Fitting an antibody to a lipocalin-like protein

The starting design is an antibody Fv modelled against the strands and adjoining loops of a lipocalin-like domain-containing protein from Pseudomonadota.

Target: MNTRALIALAAGLALAGGACAQAGCPAAADVAQQQLLGLWRAEFADGGAGATLLLEPHPEYPQSVRGAINRGGERALVAGDADSGEFTLEESVNGRNISAVWLGDVVEGSCGREIRGTWKAEGNPRTRAFVLRRQ

Starting design: VH: QVQLQQSGAEVKKPGSSVKVSCKASGGTFSNYRISWVRQAPGQGLEWMGGIVPVLGAANYAQKFQGRVTITADESTSTAYMELSSLRSEDTAVYYCAQLRGPTQILLYWGKGTLVTVSS VL: SYVLTQPPSASGTPGQRVAISCSGSNSNTGSKGVHWYQQLPGAAPKLLIYSNNQRPSGVPDRFSGSNSGTSASLAISRLQSEDEADYYCAASENPFVPGVFGGGTKVTVL

Backbone model:
């Protein structure tokens, strides 16, 4: 009457369904501070030097991250967040001006580990396409 | 829900300075730019500049470069706009508004602060 | 400097469609998107349309936007008395400086 196939399928489906909502594999729209923390590698579509990004929690604002980037030996402080699947990050080399910006989207199905978008430096009209991957 | 609370109206003499405050609630202060937009009586909107509070990094419209200073205090979630060498044509309502920097979309607006410059 | 041009006024009767144009001073009107703000009499501006045609939650669907690349437009269908307000377009071609507003359009409901 109650077959093992039905019980196993229902239990398997319930467990698989529940796993999508957990911190281990968030949907793109659910990525927040926790999923942004740590070491990231950026690769640019133009083939230029990549970047290493280290993101830390802001000690007073749990919705945001801050940290540092090293791009081919250029260092800057960074701040940003992810909200509704959209990633934003701003760089400042000198703490007085915004030196570069990142605007991207968390890749759906990446479990919050891949972000794609554009990078732009102050004074340069060209944008550079990037892929940012959690290490 | 984000709310931006601005300081009260001010009356100033020409040649003086004014400092308007904008306190954010709702948890977005450190990352989002706090921008300042003014509106003279019967006139349109004029974008002055903004700051990314966690970086201390600011930008200014060329028209206001040298007269405006925008700062932030993360501990109180408050941004400030100081306009110096006031003239009668600086009479306006001064709004603060929040945006995510790269988007330049002014998502949340304060109610405005009237600054009147008269002798 | 970059300038956005709007007609100074527009009018209609209740139920009509009113459109407001927004054109950049170069041939490229808001390549990063045009945003629209509504300012009711005596009130602060509020976001009405962003990124050319995106409507925030709570904005009625009778407000719509478009951008041909050379001109942006805000349309108000089924015009209502509460739509009497000033409307501003905005764009930013450079994220490192403040953006610009158009001069504003006063919409009158007759």
């Amino acid at each position: 009457m109650n077959t093992r196939a039905l019980i196993a399928l229902a239990a398997g489906l319930a467990l698989a369904g529940g796993a999508c909502a957990q911190a281990g594999c968030p949907a793109a729209a659910d990525v927040a501070q926790q999923q942004l923390l740590g070491l990231w590698r950026a690769e640019f579509a133009d083939g230029g030097a990549g970047a290493t990004l280290l993101l830390e929690p802001h000690p007073e604002y749990p919705q945001s991250v801050r940290g540092a980037i090293n791009r081919g030996g250029e260092r800057a402080l960074v701040a940003g967040d992810a909200d509704s699947g959209e990633f934003t990050l701003e760089e400042s080399v000198n703490g007085r001006n915004i030196s570069a910006v990142w605007l991207g989207d968390v890749v759906e199905g990446s479990c919050g580990r891949e972000i794609r978008g554009t990078w732009k430096a102050e004074g340069n009209p060209r944008t550079r396409a990037f892929v940012l991957r959690r290490q | 829900q984000v709310q931006l609370q601005q300081s009260g109206a001010e009356v100033k003499k020409p040649g003086s300075s004014v400092k308007v405050s904008c306190k954010a609630s709702g948890g977005t202060f450190s990352n989002y730019r706090i921008s300042w937009v003014r509106q003279a009586p019967g006139q349109g909107l004029e974008w002055m500049g903004g700051i990314v509070p966690v970086l201390g990094a600011a930008n200014y419209a060329q028209k206001f470069q040298g007269r405006v200073t925008i700062t932030a205090d993360e501990s109180t979630s408050t941004a400030y706009m100081e306009l110096s060498s006031l003239r009668s044509e600086d009479t306006a309502v001064y709004y603060c508004a929040q945006l995510r920097g790269p988007t330049q979309i002014l998502l949340y607006w304060g109610k405005g602060t009237l600054v009147t410059v008269s002798s | 400097s970059y300038v956005l041009t709007q007609p100074p006024s527009a009018s209609g009767t209740p139920g009509q469609r009113v459109a407001i144009s927004c054109s950049g001073s170069n041939s490229n009107t808001g390549s990063k998107g045009v945003h629209w703000y509504q300012q009711l009499p005596g009130a602060a501006p509020k976001l009405l349309i962003y990124s050319n045609n995106q409507r925030p939650s709570g904005v009625p669907d009778r407000f719509s936007g478009s951008n041909s690349g050379t001109s942006a437009s805000l349309a108000i269908s089924r015009l209502q008395s509460e739509d009497e307000a000033d409307y501003y377009c905005a764009a930013s071609e450079n994220p490192f400086v403040p953006g610009v507003f158009g001069g504003g359009t006063k919409v009158t409901v007759l």

All structures and effects on binding here are computed, not measured. H: and L: mark the antibody's heavy and light chains, each numbered sequentially, and residues without a prefix belong to the target.

From CDR-H2, H:Leu55 rests against Leu77, Val78, Ala79 and Glu90. H:Arg33 forms a salt bridge with Glu90, and H:Arg100 pairs with Asp81 and Glu86. CDR-H1 also meets the loop bearing Tyr61 and Ser64. The light chain contributes L:Pro95 and L:Phe96, which cover the surface around Val101 and Lys120. Each variant is made from, and compared with, the best design so far, called the working design.

1. Changing L:proline 95 to valine, in CDR-L3, is predicted to diminish binding. The proline lies against Val101 and Lys120, whereas the valine meets Thr88 in a shifted pose, and H:Asn31 loses contacts with Ser64 and Gly80. Proline restricts the backbone, so its ring may hold this loop in a shape that suits the target.

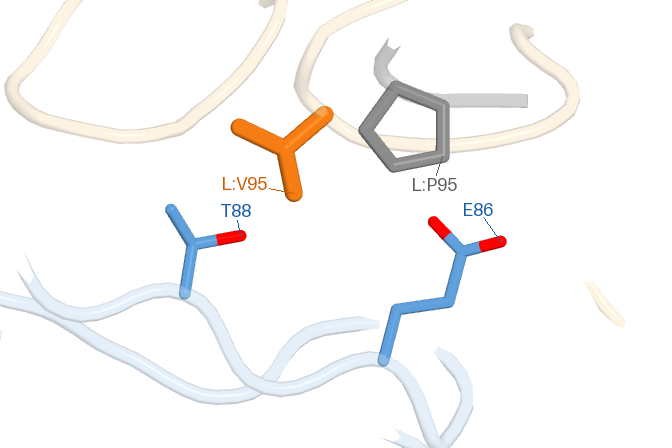
L:proline 95 to valine near Glu86 and Thr88, with the old side chain in gray, the new one in orange and target residues in blue. Each close-up shows one of several predicted models, with close polar atoms joined by dashes; the text goes by what most predictions agree on, which may be fewer bonds.

2. With H:asparagine 31 changed to lysine, in CDR-H1, predicted binding is weaker. The asparagine hydrogen-bonds to Ser64 and the backbone of Gly80. Lysine trades these bonds for a salt bridge with Asp83, while H:Arg33 loses touch with Ile98. A new charge pair need not improve an interface, since it costs both hydration and side-chain freedom.

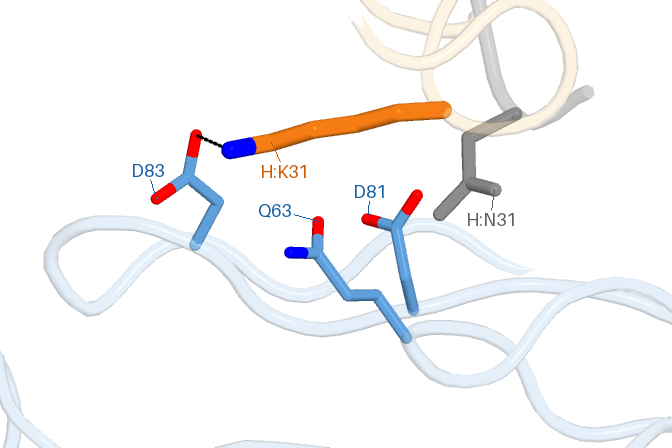
H:asparagine 31 to lysine, with Gln63, Asp81 and Asp83.

3. This variant combines H:glycine 101 to arginine and H:glutamine 104 to phenylalanine, both in CDR-H3, with L:glutamine 54 to lysine in CDR-L2. It is predicted to boost binding and becomes the working design. Where glycine only grazes Glu90, arginine forms a salt bridge with Glu86 and a hydrogen bond to Thr88. The pose shifts: H:Arg100 exchanges Asp81 for Asp83, the backbone of H:Ser30 bonds to Ser64, and H:Asn31 releases Gly80. Neither of the other replaced positions has a steady contact before or after, so the arginine is the likeliest contributor, although this variant does not isolate it.

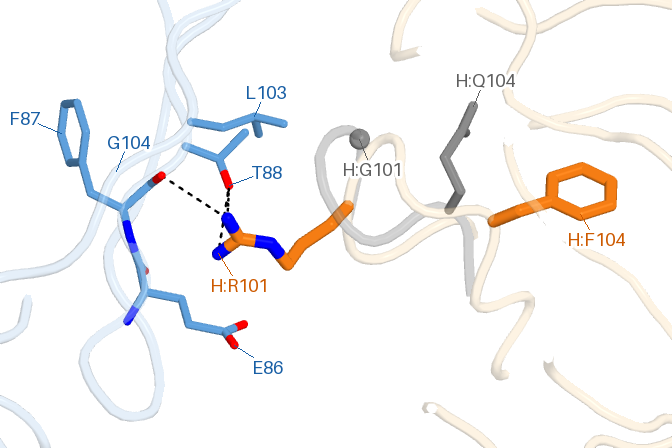
H:glycine 101 to arginine and H:glutamine 104 to phenylalanine, with Glu86, Phe87, Thr88, Leu103 and Gly104.

4. In the new working design, L:proline 95 to valine makes predicted binding much weaker. Valine leaves the proline's partner, Val101, for Leu103 and Lys120, and H:Arg101 gains a salt bridge with Asp81. These contacts hardly account for so large a loss, which may instead reflect the shape of the loop.

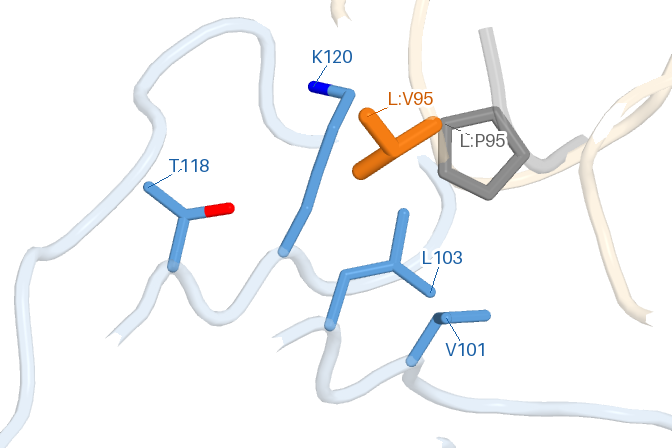
L:proline 95 to valine, with Val101, Leu103, Thr118 and Lys120.

5. H:valine 54 to serine and H:alanine 57 to tryptophan, in CDR-H2, together with H:arginine 101 to threonine, are predicted to diminish binding greatly. In the working design, the valine touches His58 and Ala79, the alanine touches Asn97 and Ile98, and the arginine engages Glu86 and Thr88. The variant cannot be placed reliably on the target, so its contacts are unknown. Lost nonpolar contact, crowding by tryptophan and the missing charge could each contribute.

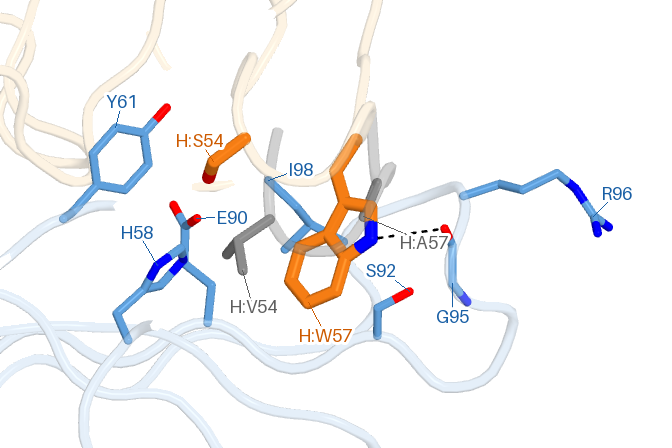
H:alanine 57 to tryptophan and H:valine 54 to serine, with His58, Tyr61, Glu90, Arg96 and Ile98.

6. Made in the current working design, H:asparagine 31 to lysine is again predicted to diminish binding. Here the asparagine has no steady contact to give up. Lysine reaches Gln63 and pairs with Asp83, but neighbouring H:Ser30 loses its backbone bond to Ser64. In both settings lysine costs a bond to Ser64, which suggests that staying close to this loop is worth more than the added salt bridge.

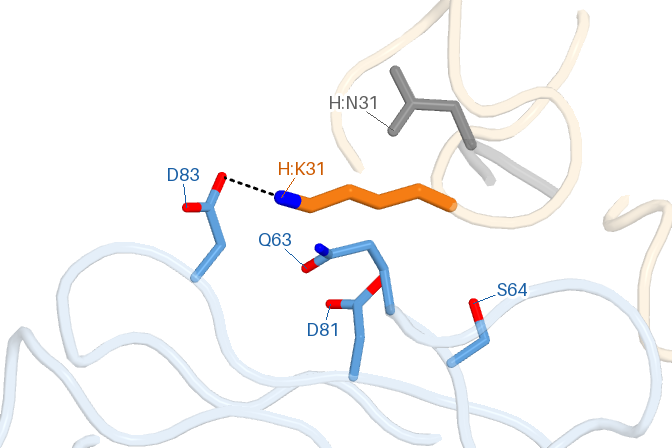
H:asparagine 31 to lysine, with Gln63, Ser64, Asp81 and Asp83.

7. When H:tyrosine 32 to asparagine, in CDR-H1, joins H:valine 54 to asparagine and H:leucine 55 to phenylalanine, predicted binding is far weaker. The tyrosine has no lasting target contact, but the valine and leucine together cover His58, Leu77 to Ala79, Glu90 and Ser92. No dependable arrangement emerges for the variant. A polar amide and a bulky ring may fit poorly where aliphatic side chains sit, though the replacements cannot be judged separately.

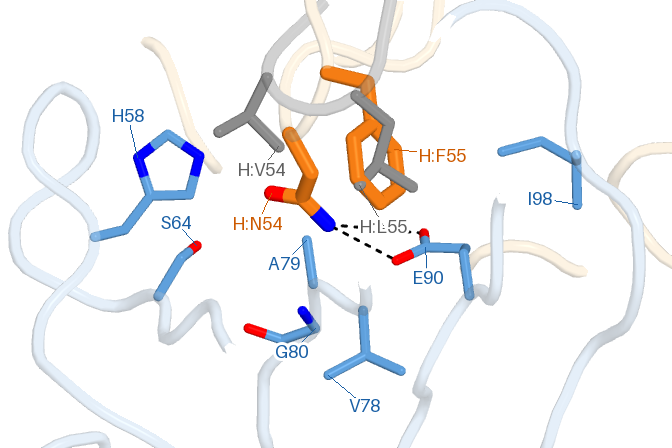
H:leucine 55 to phenylalanine and H:valine 54 to asparagine, with His58, Val78, Ala79 and Glu90.

8. The replacement of H:glycine 56 by leucine, in CDR-H2, is predicted to diminish binding sharply. Either residue merely brushes Gly95 and Arg96. H:Val54 gains contacts with His58 and Tyr61, while H:Ser30 loses its bond to Ser64. Glycine permits backbone angles that are costly for other residues, and the loop may need that freedom here.

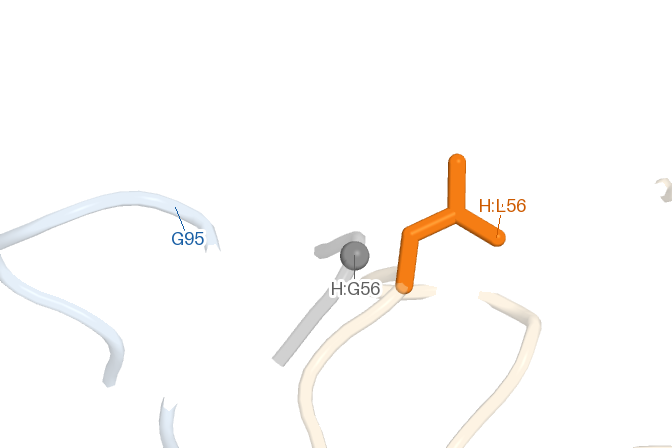
H:glycine 56 to leucine, with Gly95.

9. With L:phenylalanine 96 changed to isoleucine, in CDR-L3, predicted binding is stronger, and the replacement is carried forward. The ring spreads over Ile98 to Val101 and Lys120 to Glu122. Isoleucine keeps a smaller footprint on Ala100, Val101, Ala121 and Glu122. Meanwhile H:Arg100 regains its salt bridge with Asp81, and H:Arg101 bonds to the backbone of Gly104. A more compact hydrophobic group may let the rest of the interface settle better.

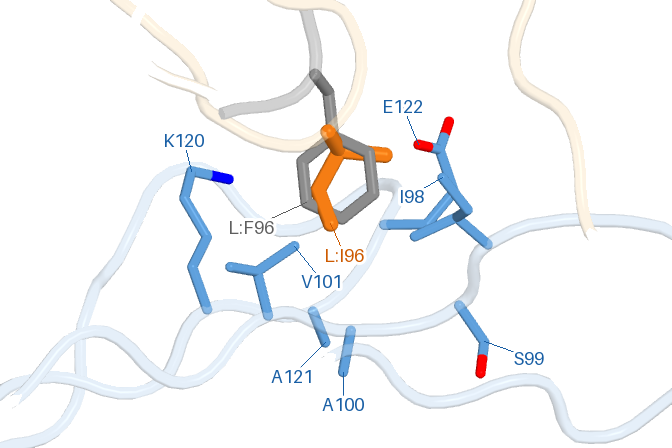
L:phenylalanine 96 to isoleucine, with Ile98 to Val101 and Lys120 to Glu122.

10. Beside the new isoleucine, L:proline 95 to valine leaves predicted binding much weaker. Valine retains Val101 and Leu103 but loses Lys120. In the other chain, H:Val52 and H:Asn59 part from Ile98, and the framework residue H:Glu74 loses its hydrogen bond to His58. A loss in three different backgrounds suggests that proline provides a geometry which a similarly sized nonpolar residue cannot.

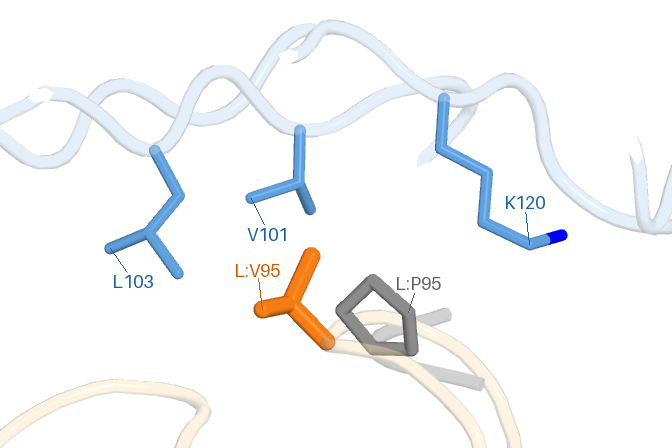
L:proline 95 to valine, with Val101, Leu103 and Lys120.

11. Changing L:serine 31 to isoleucine, in CDR-L1, is predicted to diminish binding. Serine has no regular partner on the target, and isoleucine only skims Leu103, while H:Glu74 loses its hydrogen bonds to His58 and Tyr61. The added hydrophobic surface probably stays too exposed to offer much in return.

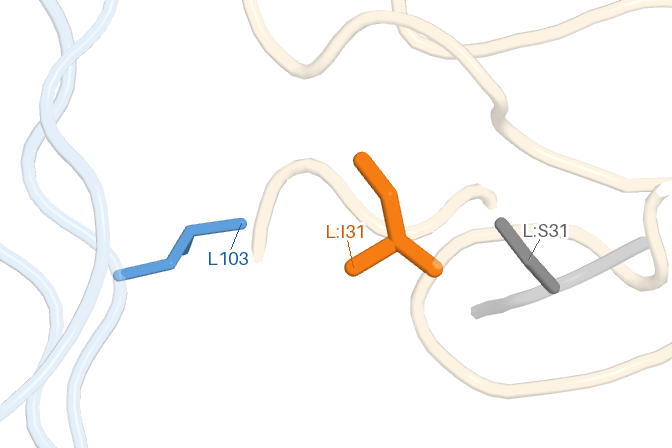
L:serine 31 to isoleucine, with Leu103.

12. At the adjacent position, L:lysine 32 to arginine is predicted to boost binding, and it enters the working design. Lysine makes no steady contact, but arginine lies against Leu103 and hydrogen-bonds to Thr118. Because the charge is unchanged, the gain plausibly comes from arginine's longer reach and its flat, hydrogen-donating guanidinium group.

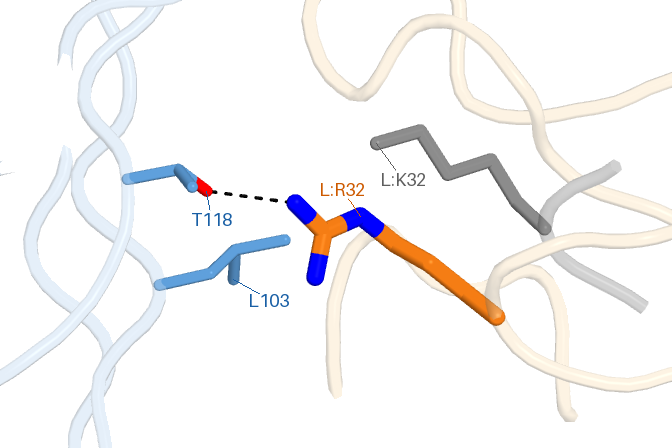
L:lysine 32 to arginine, with Leu103 and Thr118.

13. For a variant combining H:serine 30 to tyrosine, H:glycine 56 to isoleucine and L:isoleucine 96 to serine, predicted binding is far weaker. H:Tyr30 meets Gln63 and Asp81 but lacks the backbone bond to Ser64. H:Ile56, like glycine, scarcely reaches Gly95 and Arg96, and nearby backbone bonds rearrange. L:Ser96 hydrogen-bonds to Glu122 but gives up Ala100, Val101, Lys120 and Ala121. That lost nonpolar contact is a plausible cause, as is removal of the glycine in view of variant 8, but their shares are unknown.

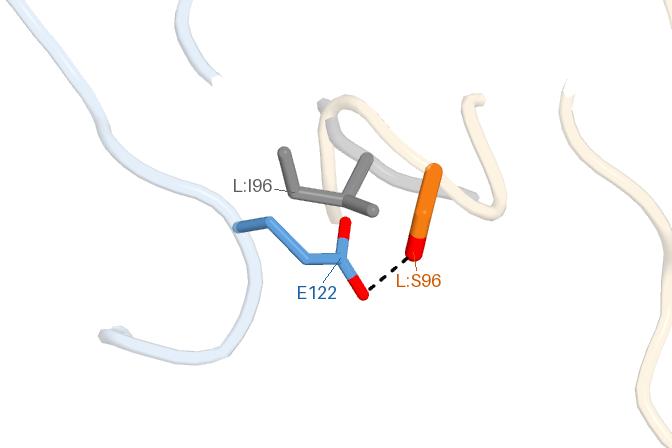
L:isoleucine 96 to serine, with Glu122.

14. H:leucine 55 to isoleucine is predicted to diminish binding greatly. Leucine spans Leu77 to Ala79 and Glu90 to Ser92, whereas isoleucine touches only Ala79. The two are isomers, but isoleucine branches closer to the backbone and apparently cannot spread its bulk across both strands. Shape seems to matter here, beyond hydrophobicity alone.

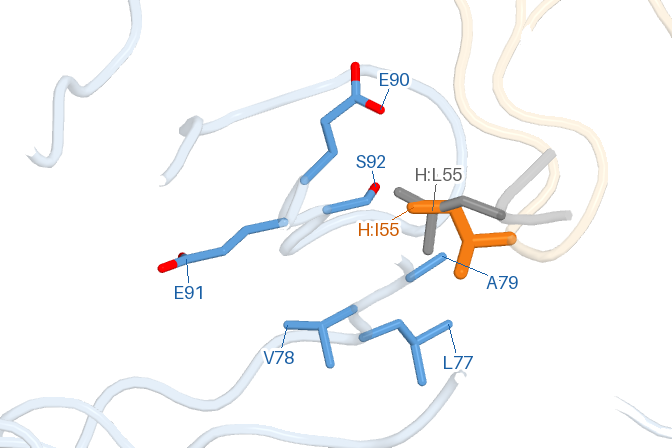
H:leucine 55 to isoleucine, with Leu77 to Ala79 and Glu90 to Ser92.

15. With H:isoleucine 105 changed to valine, in CDR-H3, predicted binding is much weaker. Neither residue contacts the target steadily, so direct contacts do not explain the result. Elsewhere, Asp81 pairs with H:Arg101 in place of H:Arg33, H:Leu55 loses Glu91, and H:Arg100 sits less closely against Asp83. The isoleucine may support the loop from within the antibody.

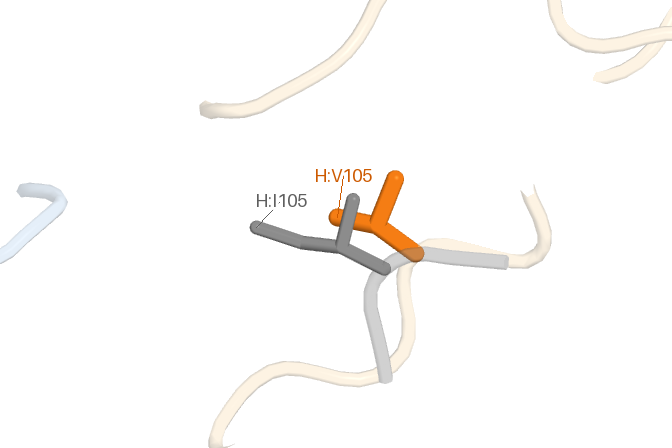
H:isoleucine 105 to valine, with no target residue near enough to be drawn.

16. Changing H:arginine 101 to tyrosine is predicted to diminish binding sharply. Arginine pairs with Glu86 and hydrogen-bonds to Thr88 and the backbone of Phe87, while tyrosine simply leans on Glu90. H:Leu55, H:Glu74 and L:Pro95 also lose contacts. This single replacement supports the inference that the site rewards arginine's charge and hydrogen bonding more than bulk.

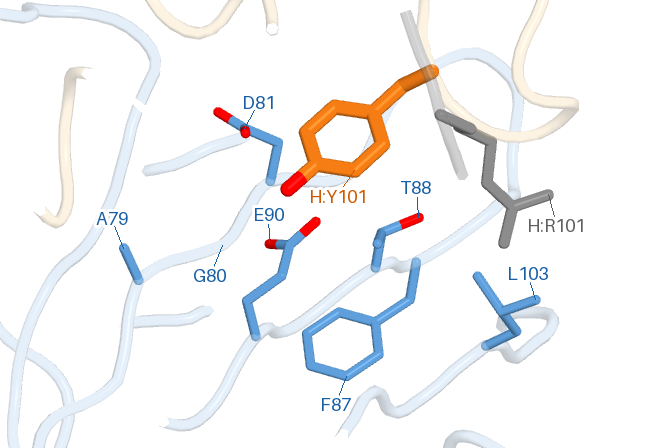
H:arginine 101 to tyrosine, with Asp81, Phe87, Thr88 and Glu90.

The best design is variant 12, whose predicted binding is far stronger than that of the starting design and whose interface is modelled with confidence. It carries H:Arg101, H:Phe104, L:Arg32, L:Lys54 and L:Ile96.

Final design: VH: QVQLQQSGAEVKKPGSSVKVSCKASGGTFSNYRISWVRQAPGQGLEWMGGIVPVLGAANYAQKFQGRVTITADESTSTAYMELSSLRSEDTAVYYCAQLRRPTFILLYWGKGTLVTVSS VL: SYVLTQPPSASGTPGQRVAISCSGSNSNTGSRGVHWYQQLPGAAPKLLIYSNNKRPSGVPDRFSGSNSGTSASLAISRLQSEDEADYYCAASENPIVPGVFGGGTKVTVL

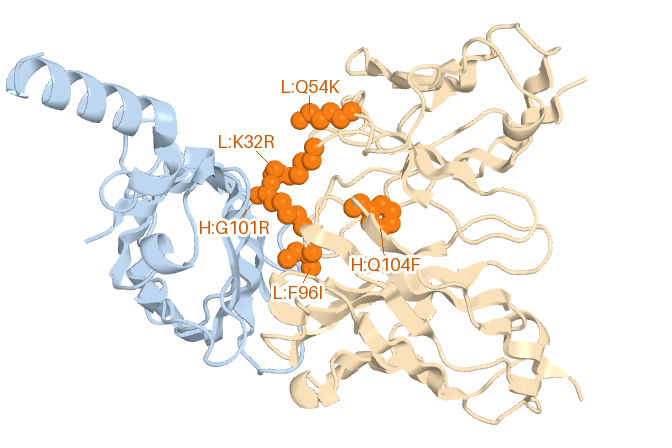
The whole final complex, with the target in pale blue, the antibody in pale orange and side chains that differ from the start as orange spheres.

Against this target, the predictions favor arginines facing the acidic surface: H:Arg33 at Asp81 and Glu90, H:Arg100 at Asp83 and Glu86, and H:Arg101 at Glu86 and Thr88. Around them they favor nonpolar side chains of particular shapes, with H:Leu55 lying across the strands at Ala79 and Glu90, and a rigid L:Pro95 beside a compact L:Ile96 over Val101 and Lys120. L:Arg32 extends the interface to Leu103 and Thr118, while backbone hydrogen bonds from H:Ser30 to Ser64 and from H:Ala58 to Arg96 and Ile98 hold the target's loops.

The predictions also favor keeping H:Gly56 and H:Ile105, although these make little or no contact. They disfavor lysine at H:31, isoleucine at H:55 or L:31, tyrosine at H:101 and valine at L:95. An extra salt bridge or a seemingly conservative replacement is therefore best judged by what happens across the whole modelled interface.